# Side-chain swaps in an antibody against a heavy metal response regulator

The target is a heavy metal response regulator from Pseudomonadota, possibly a single domain of it: MRLELTAKEFSLLSVLARRQGEILSKTSIAEMVWDINFDSDANVVEVAIKRLRAKLDGPHEQKLLHTIRGMGYVLENRGAD

The starting antibody Fv, with each chain numbered sequentially: VH: QVQLVQSGAEVKKPGSSVKVSCKASGGNISKLVISWVRQAPGQGLEWMGWILGFGSFTNYAQKFQGRVIITADESSNTAYMELNSLKSEDTAVYYCAKLRENLGPRGRGGISYYLDIWGQGTMVTVSS VL: DIVLTQTPLSLPVSLGDQASISCRSSQSLLDSDGNNALHWYLQKPGQSPKLLIYKASNRASGVPDRFSGSGSGTDFTLKISRVEAEDLGVYFCSQNLEVVRFTFGAGTKLELK

The predicted pose of the binder on its target:
């Protein structure tokens, strides 16, 4: 699957892929990708997740980037069903 | 520590294709970004594209778009680069290399990207 | 798009000399985090390239103190304070400001006079 990503979108994807299957909090992602502390407004993470998910979900409805309400985000291939 | 071992040298005719393998050890290819870089004899380095093993996401340099196919096979822990419609100017050593993200202290900070682990190279010769 | 121009292309030295290699970018390599996305590699004869300096000035693990990188934006320099025989080879600068595009300078061959 071909992807055209900004530098931050790629950073987000690579962090999630390196820890695939692990739920990463918004705060952890903000620190690792944007180098912002946990006191900062992390809306940048939410925007980046939305943009990345849109690029990953192409016309085939691949569900690889998941939001776990109240916990964060996880990249995983959930297989059939 | 990750290591990358590539397939052996190949001699090809113009118009044919070559597929070079890059087997990873000491790490899971699904978690790695692998780049392919070539070096024509006596010349510099030329980036061809990358693959993220998870989901087989790729991006190709514009020069190679339409001729290069980069794949990864999780079961064999191996990445592949296929170059089609070979010409004599495609004669080069082809390298696979692992992308490294360098996080700041204690895993915090910005991320920089560089190629930290390289395969040994695969010579591909295209001649009549 | 981003073009890296290295000078000189060949740098003859005697062992113990100080060496200086320039890399100039057609565009600023400062990213939004204030880091220079400029890296240096050394390729010794018959070997694959190895990372030497990342983010313009940071030495990679195991790289001796005699190597230093400097510069910001468009102009970068690699210096070797005292050249040793093991330092001979071709030095490449590389950029990845746009994550999906790496480009390399043409290389500087450090060789004995």
């Amino acid at each position: 699957m071909r992807l055209e990503l900004t530098a931050k979108e790629f950073s987000l994807l690579s962090v999630l892929a390196r820890r695939q299957g692990e739920i990463l909090s918004k705060t952890s992602i903000a620190e690792m990708v944007w180098d912002i502390n946990f006191d900062s407004d992390a809306n940048v993470v939410e925007v980046a997740i939305k943009r990345l998910r849109a690029k990953l979900d192409g016309p085939h409805e691949q569900k690889l980037l998941h939001t776990i309400r109240g916990m964060g985000y996880v990249l995983e291939n959930r297989g059939a069903d | 520590q990750v290591q990358l071992v590539q397939s052996g040298a190949e001699v090809k005719k113009p118009g044919s294709s070559v597929k070079v393998s890059c087997k990873a050890s000491g790490g899971n290819i699904s978690k790695l970004v692998i780049s392919w870089v070539r070096q024509a004899p006596g010349q510099g380095l030329e980036w061809m594209g990358w693959i993220l093993g998870f989901g087989s996401f790729t991006n190709y340099a514009q020069k190679f778009q339409g001729r290069v196919i980069i794949t990864a096979d999780e079961s064999s822990n191996t990445a592949y680069m296929e170059l089609n419609s070979l010409k004599s100017e495609d004669t080069a050593v082809y390298y696979c290399a692992k992308l490294r993200e360098n996080l700041g202290p204690r895993g915090r900070g910005g991320i920089s990207y560089y190629l930290d682990i390289w395969g040994q190279g695969t010579m591909v010769t295209v001649s009549s | 798009d981003i073009v890296l121009t290295q000078t000189p292309l060949s740098l003859p030295v005697s062992l113990g000399d100080q060496a200086s290699i320039s890399c100039r970018s057609s565009q600023s390599l400062l990213d939004s985090d204030g880091n220079n996305a400029l890296h240096w590699y050394l390729q010794k004869p018959g070997q694959s390239p190895k990372l030497l300096i990342y983010k313009a000035s940071n030495r990679a693990s195991g790289v001796p103190d005699r190597f230093s990188g400097s510069g910001s934006g468009t102009d970068f320099t690699l210096k070797i304070s005292r050249v040793e025989a093991e330092d001979l080879g071709v030095y490449f600068c590389s950029q990845n400001l746009e994550v999906v595009r790496f480009t390399f300078g043409a290389g500087t061959k450090l060789e004995l006079k």

All structures and binding effects described here are computed predictions rather than measurements.

1. For heavy G110A with heavy I111L, predicted binding to the target holds about steady. Heavy A110 gains a backbone hydrogen bond to target S11, while heavy Y113 loses its bond to that residue's backbone. Heavy I111 packs against target S11 and V33, whereas the leucine only grazes K8 and S11. Gains and losses may cancel, and the starting design remains the baseline.

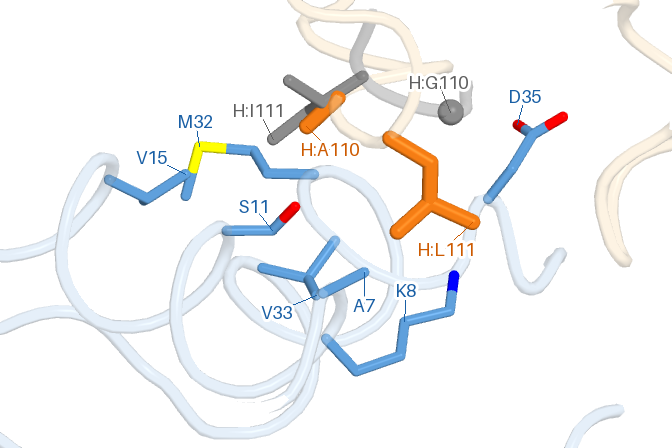
Heavy G110A and I111L near target K8, S11 and V33, with old side chains gray, new ones orange and target residues blue. Throughout, dashed lines are the polar contacts of just the one model drawn; the text follows the consensus of the predictions, so the two can differ.

2. Incorporating heavy S30T and light A37K is predicted to boost affinity. Threonine keeps the serine's backbone hydrogen bond to target Q20, and light position 37 has no steady target contact before or after. Heavy Y113 gains a hydrogen bond to target S14, so the benefit may be indirect. This variant becomes the baseline.

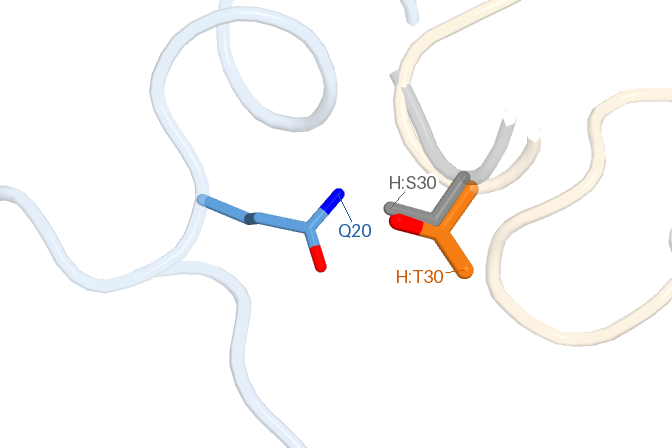
Heavy S30T beside target Q20.

3. With heavy I111F and heavy Y113W, the modelled interface is likely worse than the baseline's. In CDR-H3, position 111 moves from target V15 and M32 to S11 and V33. Tryptophan still packs against target F10 and S11, but it lacks tyrosine's hydroxyl and loses the hydrogen bond to S14. The larger rings may fit this helical surface less well, and neither is kept.

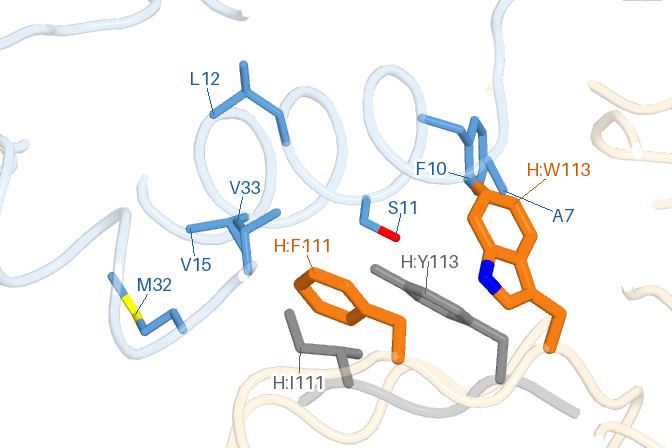
Heavy I111F and Y113W among target F10, S11, V15, M32 and V33.

4. Heavy K31M with heavy R108W is predicted to be unfavorable for binding. Heavy K31 lies against target R18 and Q20, but methionine retains only Q20. Position 108 merely brushes the target as either residue. Hydrogen bonds from heavy N59 to target E4 and heavy Y113 to target S14 also vanish. The swaps thus remove two positive charges without adding firm packing, and the baseline stands.

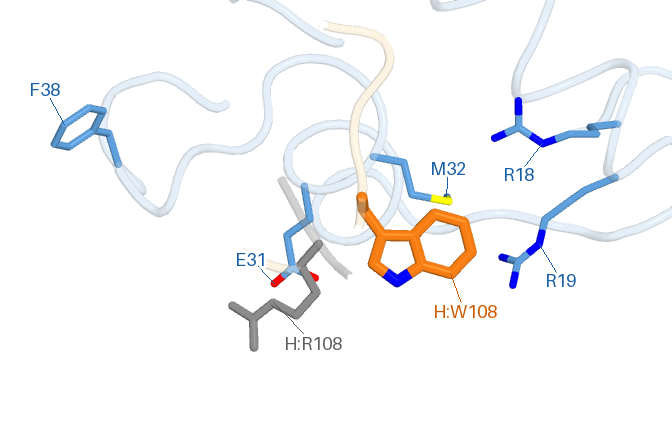
Heavy R108W near target E31 and M32.

5. Heavy G109H with light V99E makes predicted binding weaker. Heavy position 109 goes from a glancing contact with target D35 to a backbone hydrogen bond. Light V99 packs against target A7 and F10, whereas glutamate keeps only A7. Placing a charge beside this nonpolar patch plausibly costs more than the new bond returns, so both swaps are dropped.

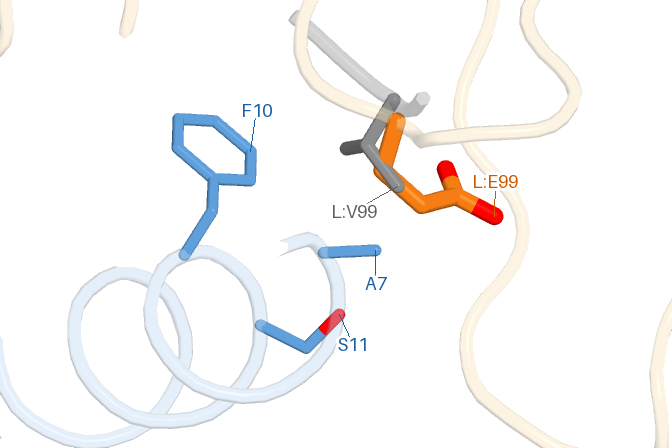
Light V99E beside target A7 and F10.

6. For heavy W50F with heavy F57L, predicted binding is much lower. The smaller ring at position 50 still meets target F10. Leucine at 57 keeps target M1 and L3 but exchanges L56 and L64 for L13. Heavy N59 and Y113 lose their hydrogen bonds to target E4 and S14, and heavy Y60 leaves target R2. Shrinking two CDR-H2 side chains together may loosen the fit, though their separate effects are unknown. The baseline is unchanged.

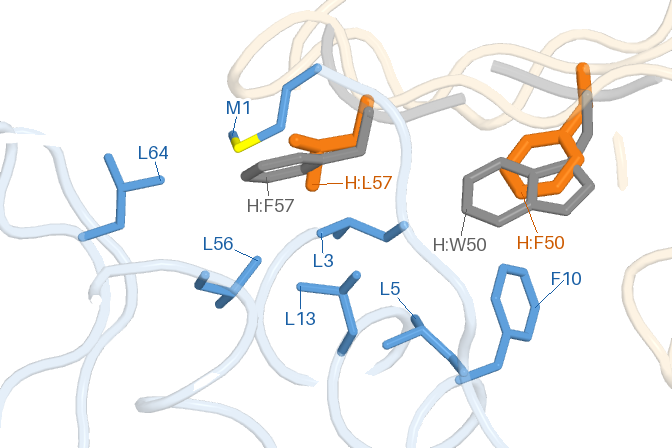
Heavy W50F and F57L with target L3, F10, L13, L56 and L64.

7. Incorporating heavy F57Y, T58P and G109R is expected to reduce affinity sharply. No reliable bound arrangement emerges, so the new contacts are unknown. In the baseline, heavy T58 pairs its backbone with target M1 and L3, and proline lacks the amide hydrogen that such pairing normally needs. Tyrosine also brings a hydroxyl to the nonpolar site of heavy F57, while position 109 starts with little contact to lose. Proline is a plausible cause, and all three swaps are discarded.

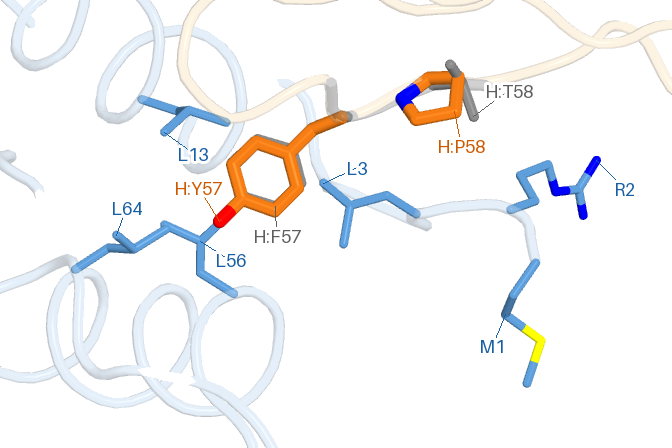
Heavy F57Y and T58P near target M1, R2 and L3.

8. With heavy L52I and heavy F54R, the modelled interface is likely far worse than the baseline's. Isoleucine keeps the leucine's contacts with target L13 and A17. Heavy F54 packs against target Q20, L64, L75 and E76, but arginine only skims Q20. The antibody shifts, breaking the backbone hydrogen bonds of heavy T30 to target Q20 and heavy S56 to target M1. A charged side chain probably cannot replace a ring resting on two leucines. Neither swap is retained.

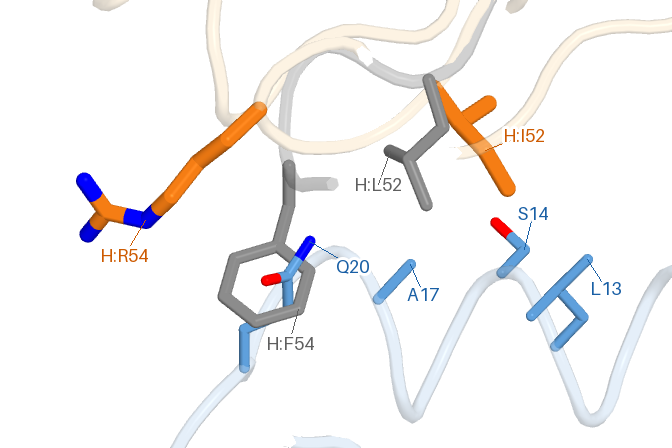
Heavy L52I and F54R near target L13, A17 and Q20, with the old binder laid onto the new pose.

9. The combination of heavy F57I, heavy Y113S and light V100P is predicted to be favorable for binding. Isoleucine keeps target L3 and L56, trading M1 and L64 for L13, so this nonpolar site does not appear to need a ring. Serine gives up all of the tyrosine's contacts, including the bond to target S14, which is evidently dispensable here. Proline packs against target F10 as valine does. Heavy W50 adds target L5 and heavy N59 adds target R2, suggesting a closer fit for CDR-H2. No single swap can be credited, and all three enter the baseline.

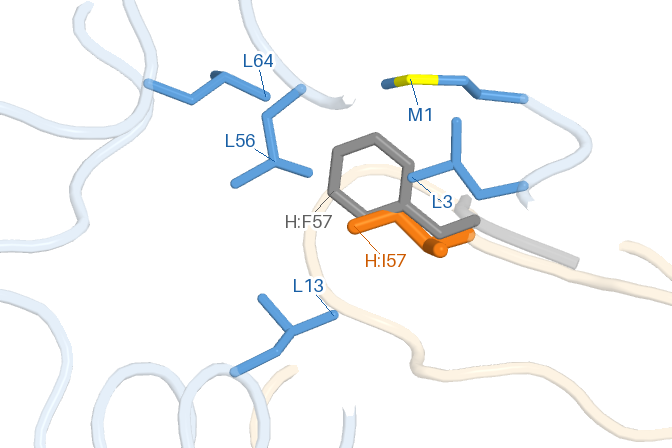
Heavy F57I among target L3, L13, L56 and L64.

10. Heavy F54Y with light L30V makes predicted binding much weaker. Tyrosine keeps target L75, meets Q20 and forms a hydrogen bond to the N77 backbone, but loses L64 and E76. Heavy N59 also leaves target R2. Light position 30 has no steady target contact in either form. As with arginine, a more polar residue at heavy position 54 seems to sacrifice useful packing, so the baseline stays.

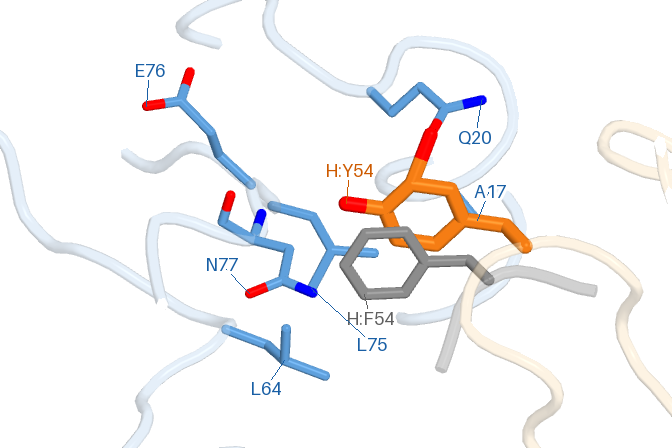
Heavy F54Y near target Q20, L64, L75 and N77.

11. For heavy K31W with heavy T58F, predicted binding is lower. Phenylalanine preserves the backbone pairing with target M1 and L3 and adds packing on M1 and R2. Tryptophan exchanges target R18 for A17, and neighboring heavy T30 loses its hydrogen bonds to target Q20. Disruption of CDR-H1 may outweigh the added packing, and the pair is set aside.

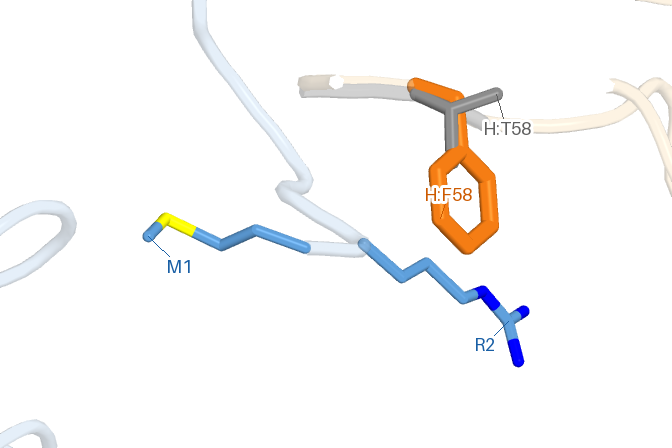
Heavy T58F beside target M1 and R2.

12. Incorporating heavy T58M and heavy G107Y is predicted to raise affinity. Methionine keeps the backbone pairing and, like phenylalanine, adds packing on target M1 and R2, this time with heavy K31 intact. Heavy G107 only brushes target E31 and M32, and tyrosine makes no steady contact. Nearby, however, heavy L103 packs on target M32, heavy G104 pairs backbones with it, and heavy P105 meets target E31. Replacing a flexible glycine may reshape CDR-H3, so either swap could contribute. Both join the baseline.

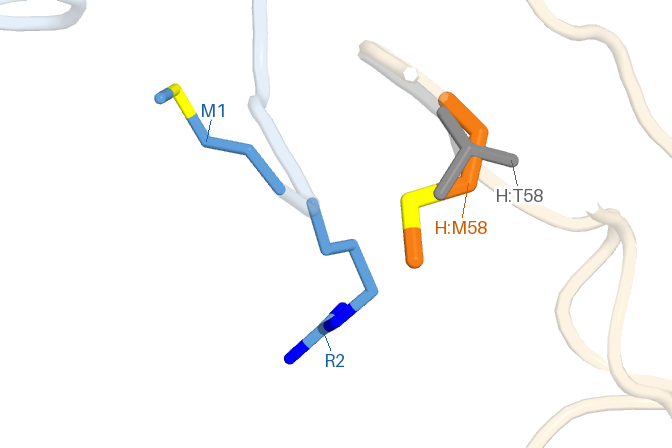
Heavy T58M beside target M1 and R2.

13. With heavy V33S and light P100W, the modelled interface is likely much poorer than the baseline's. Heavy V33 packs against target F10, which the smaller, polar serine scarcely reaches. Tryptophan keeps the proline's F10 contact and adds a hydrogen bond to the backbone of target L5. Yet heavy E101 loses target F10 and its bond to S11, and heavy L103 leaves target M32. The close fit around F10 appears disturbed, and neither swap is kept.

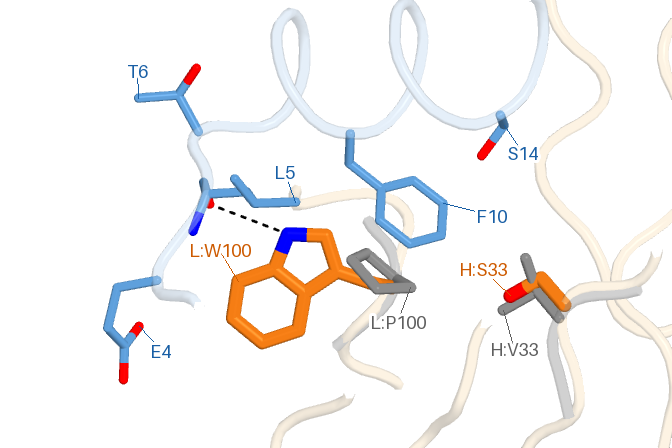
Heavy V33S and light P100W around target L5 and F10.

14. The set of heavy M58T, E101D and L115F is predicted to be strongly unfavorable for binding. Threonine retains the backbone pairing but loses packing on target M1 and R2. Heavy E101 packs on target F10, hydrogen bonds to S11 and S14, and makes a backbone hydrogen bond to R18. Aspartate barely reaches R18 alone, and the antibody shifts. Position 115 has no steady target contact either way. Aspartate keeps the charge but is one carbon shorter, which suggests that reach matters. The baseline stands.

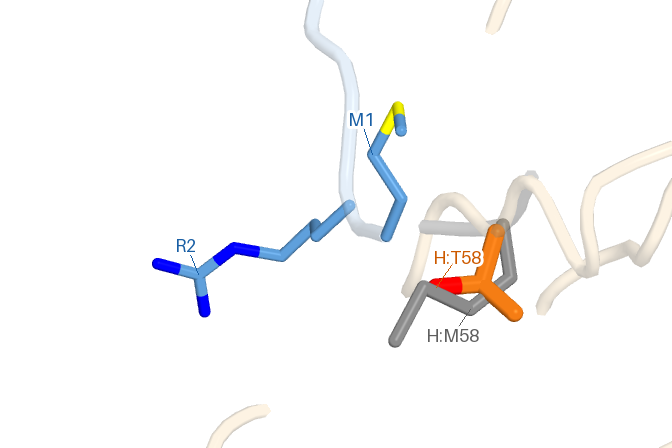
Heavy M58T beside target M1 and R2.

15. Together, heavy M58I, heavy E101V and light P100V make predicted binding far weaker. Isoleucine keeps the backbone pairing and target R2 but loses packing on M1. Valine at heavy 101 retains only the backbone bond to target R18. Light position 100 still meets target F10, while heavy W50 loses target L5 and heavy N59 loses target R2. Glutamate's lost contacts are again a plausible cause, although both variants that replace it also remove heavy M58. These swaps are dropped.

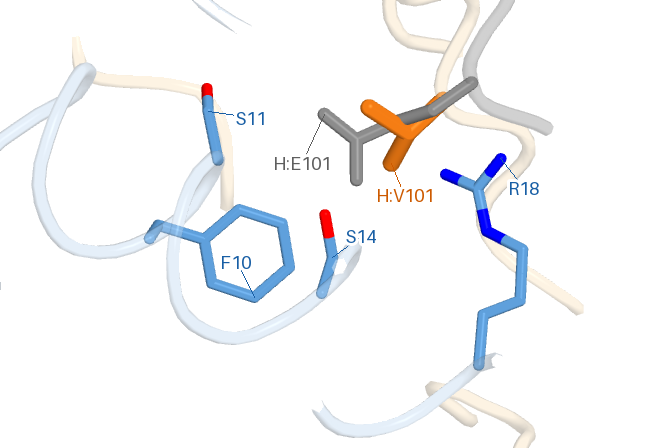
Heavy E101V with target F10, S11, S14 and R18.

The best design is variant 12, which carries heavy S30T, F57I, T58M, G107Y and Y113S with light A37K and V100P. Its interface is confidently modelled, and it is predicted to bind far better than the starting antibody.

Final sequence: VH: QVQLVQSGAEVKKPGSSVKVSCKASGGNITKLVISWVRQAPGQGLEWMGWILGFGSIMNYAQKFQGRVIITADESSNTAYMELNSLKSEDTAVYYCAKLRENLGPRYRGGISSYLDIWGQGTMVTVSS VL: DIVLTQTPLSLPVSLGDQASISCRSSQSLLDSDGNNKLHWYLQKPGQSPKLLIYKASNRASGVPDRFSGSGSGTDFTLKISRVEAEDLGVYFCSQNLEVPRFTFGAGTKLELK

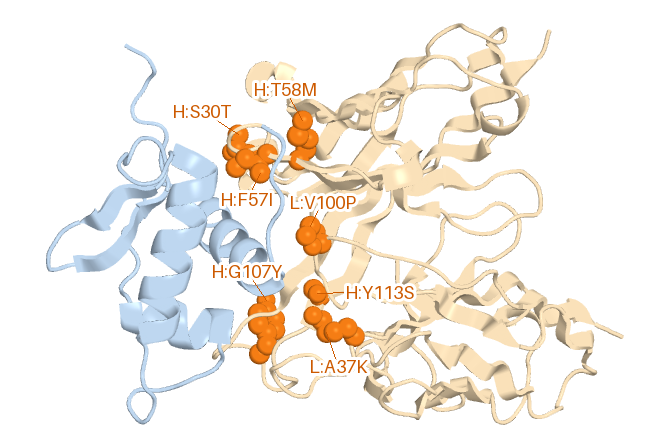
The final complex, with the target pale blue, the antibody pale orange and side chains that differ from the start as orange spheres.

Against this target, the predictions favor nonpolar packing supported by well-placed hydrogen bonds. Target F10 is enclosed by heavy V33, W50 and L99 and light V99 and P100. CDR-H2 does best with phenylalanine at 54 against target L64 and L75, a hydrophobic residue such as isoleucine at 57, and methionine at 58, whose backbone pairs with target M1 and L3. The favored polar contacts come from heavy T30 and K31 at target Q20, heavy N59 at target E4, a full-length glutamate at heavy 101 reaching target S11 and S14, and light D33 opposite target K8.

Because the swaps come in groups, the cautions are inferences. The predictions argue against proline at heavy 58, more polar residues at heavy 54 and 33 or light 99, shorter side chains at heavy 101, and hydrophobic replacements for heavy K31. They also disfavor gaining a single hydrogen bond at the expense of established packing.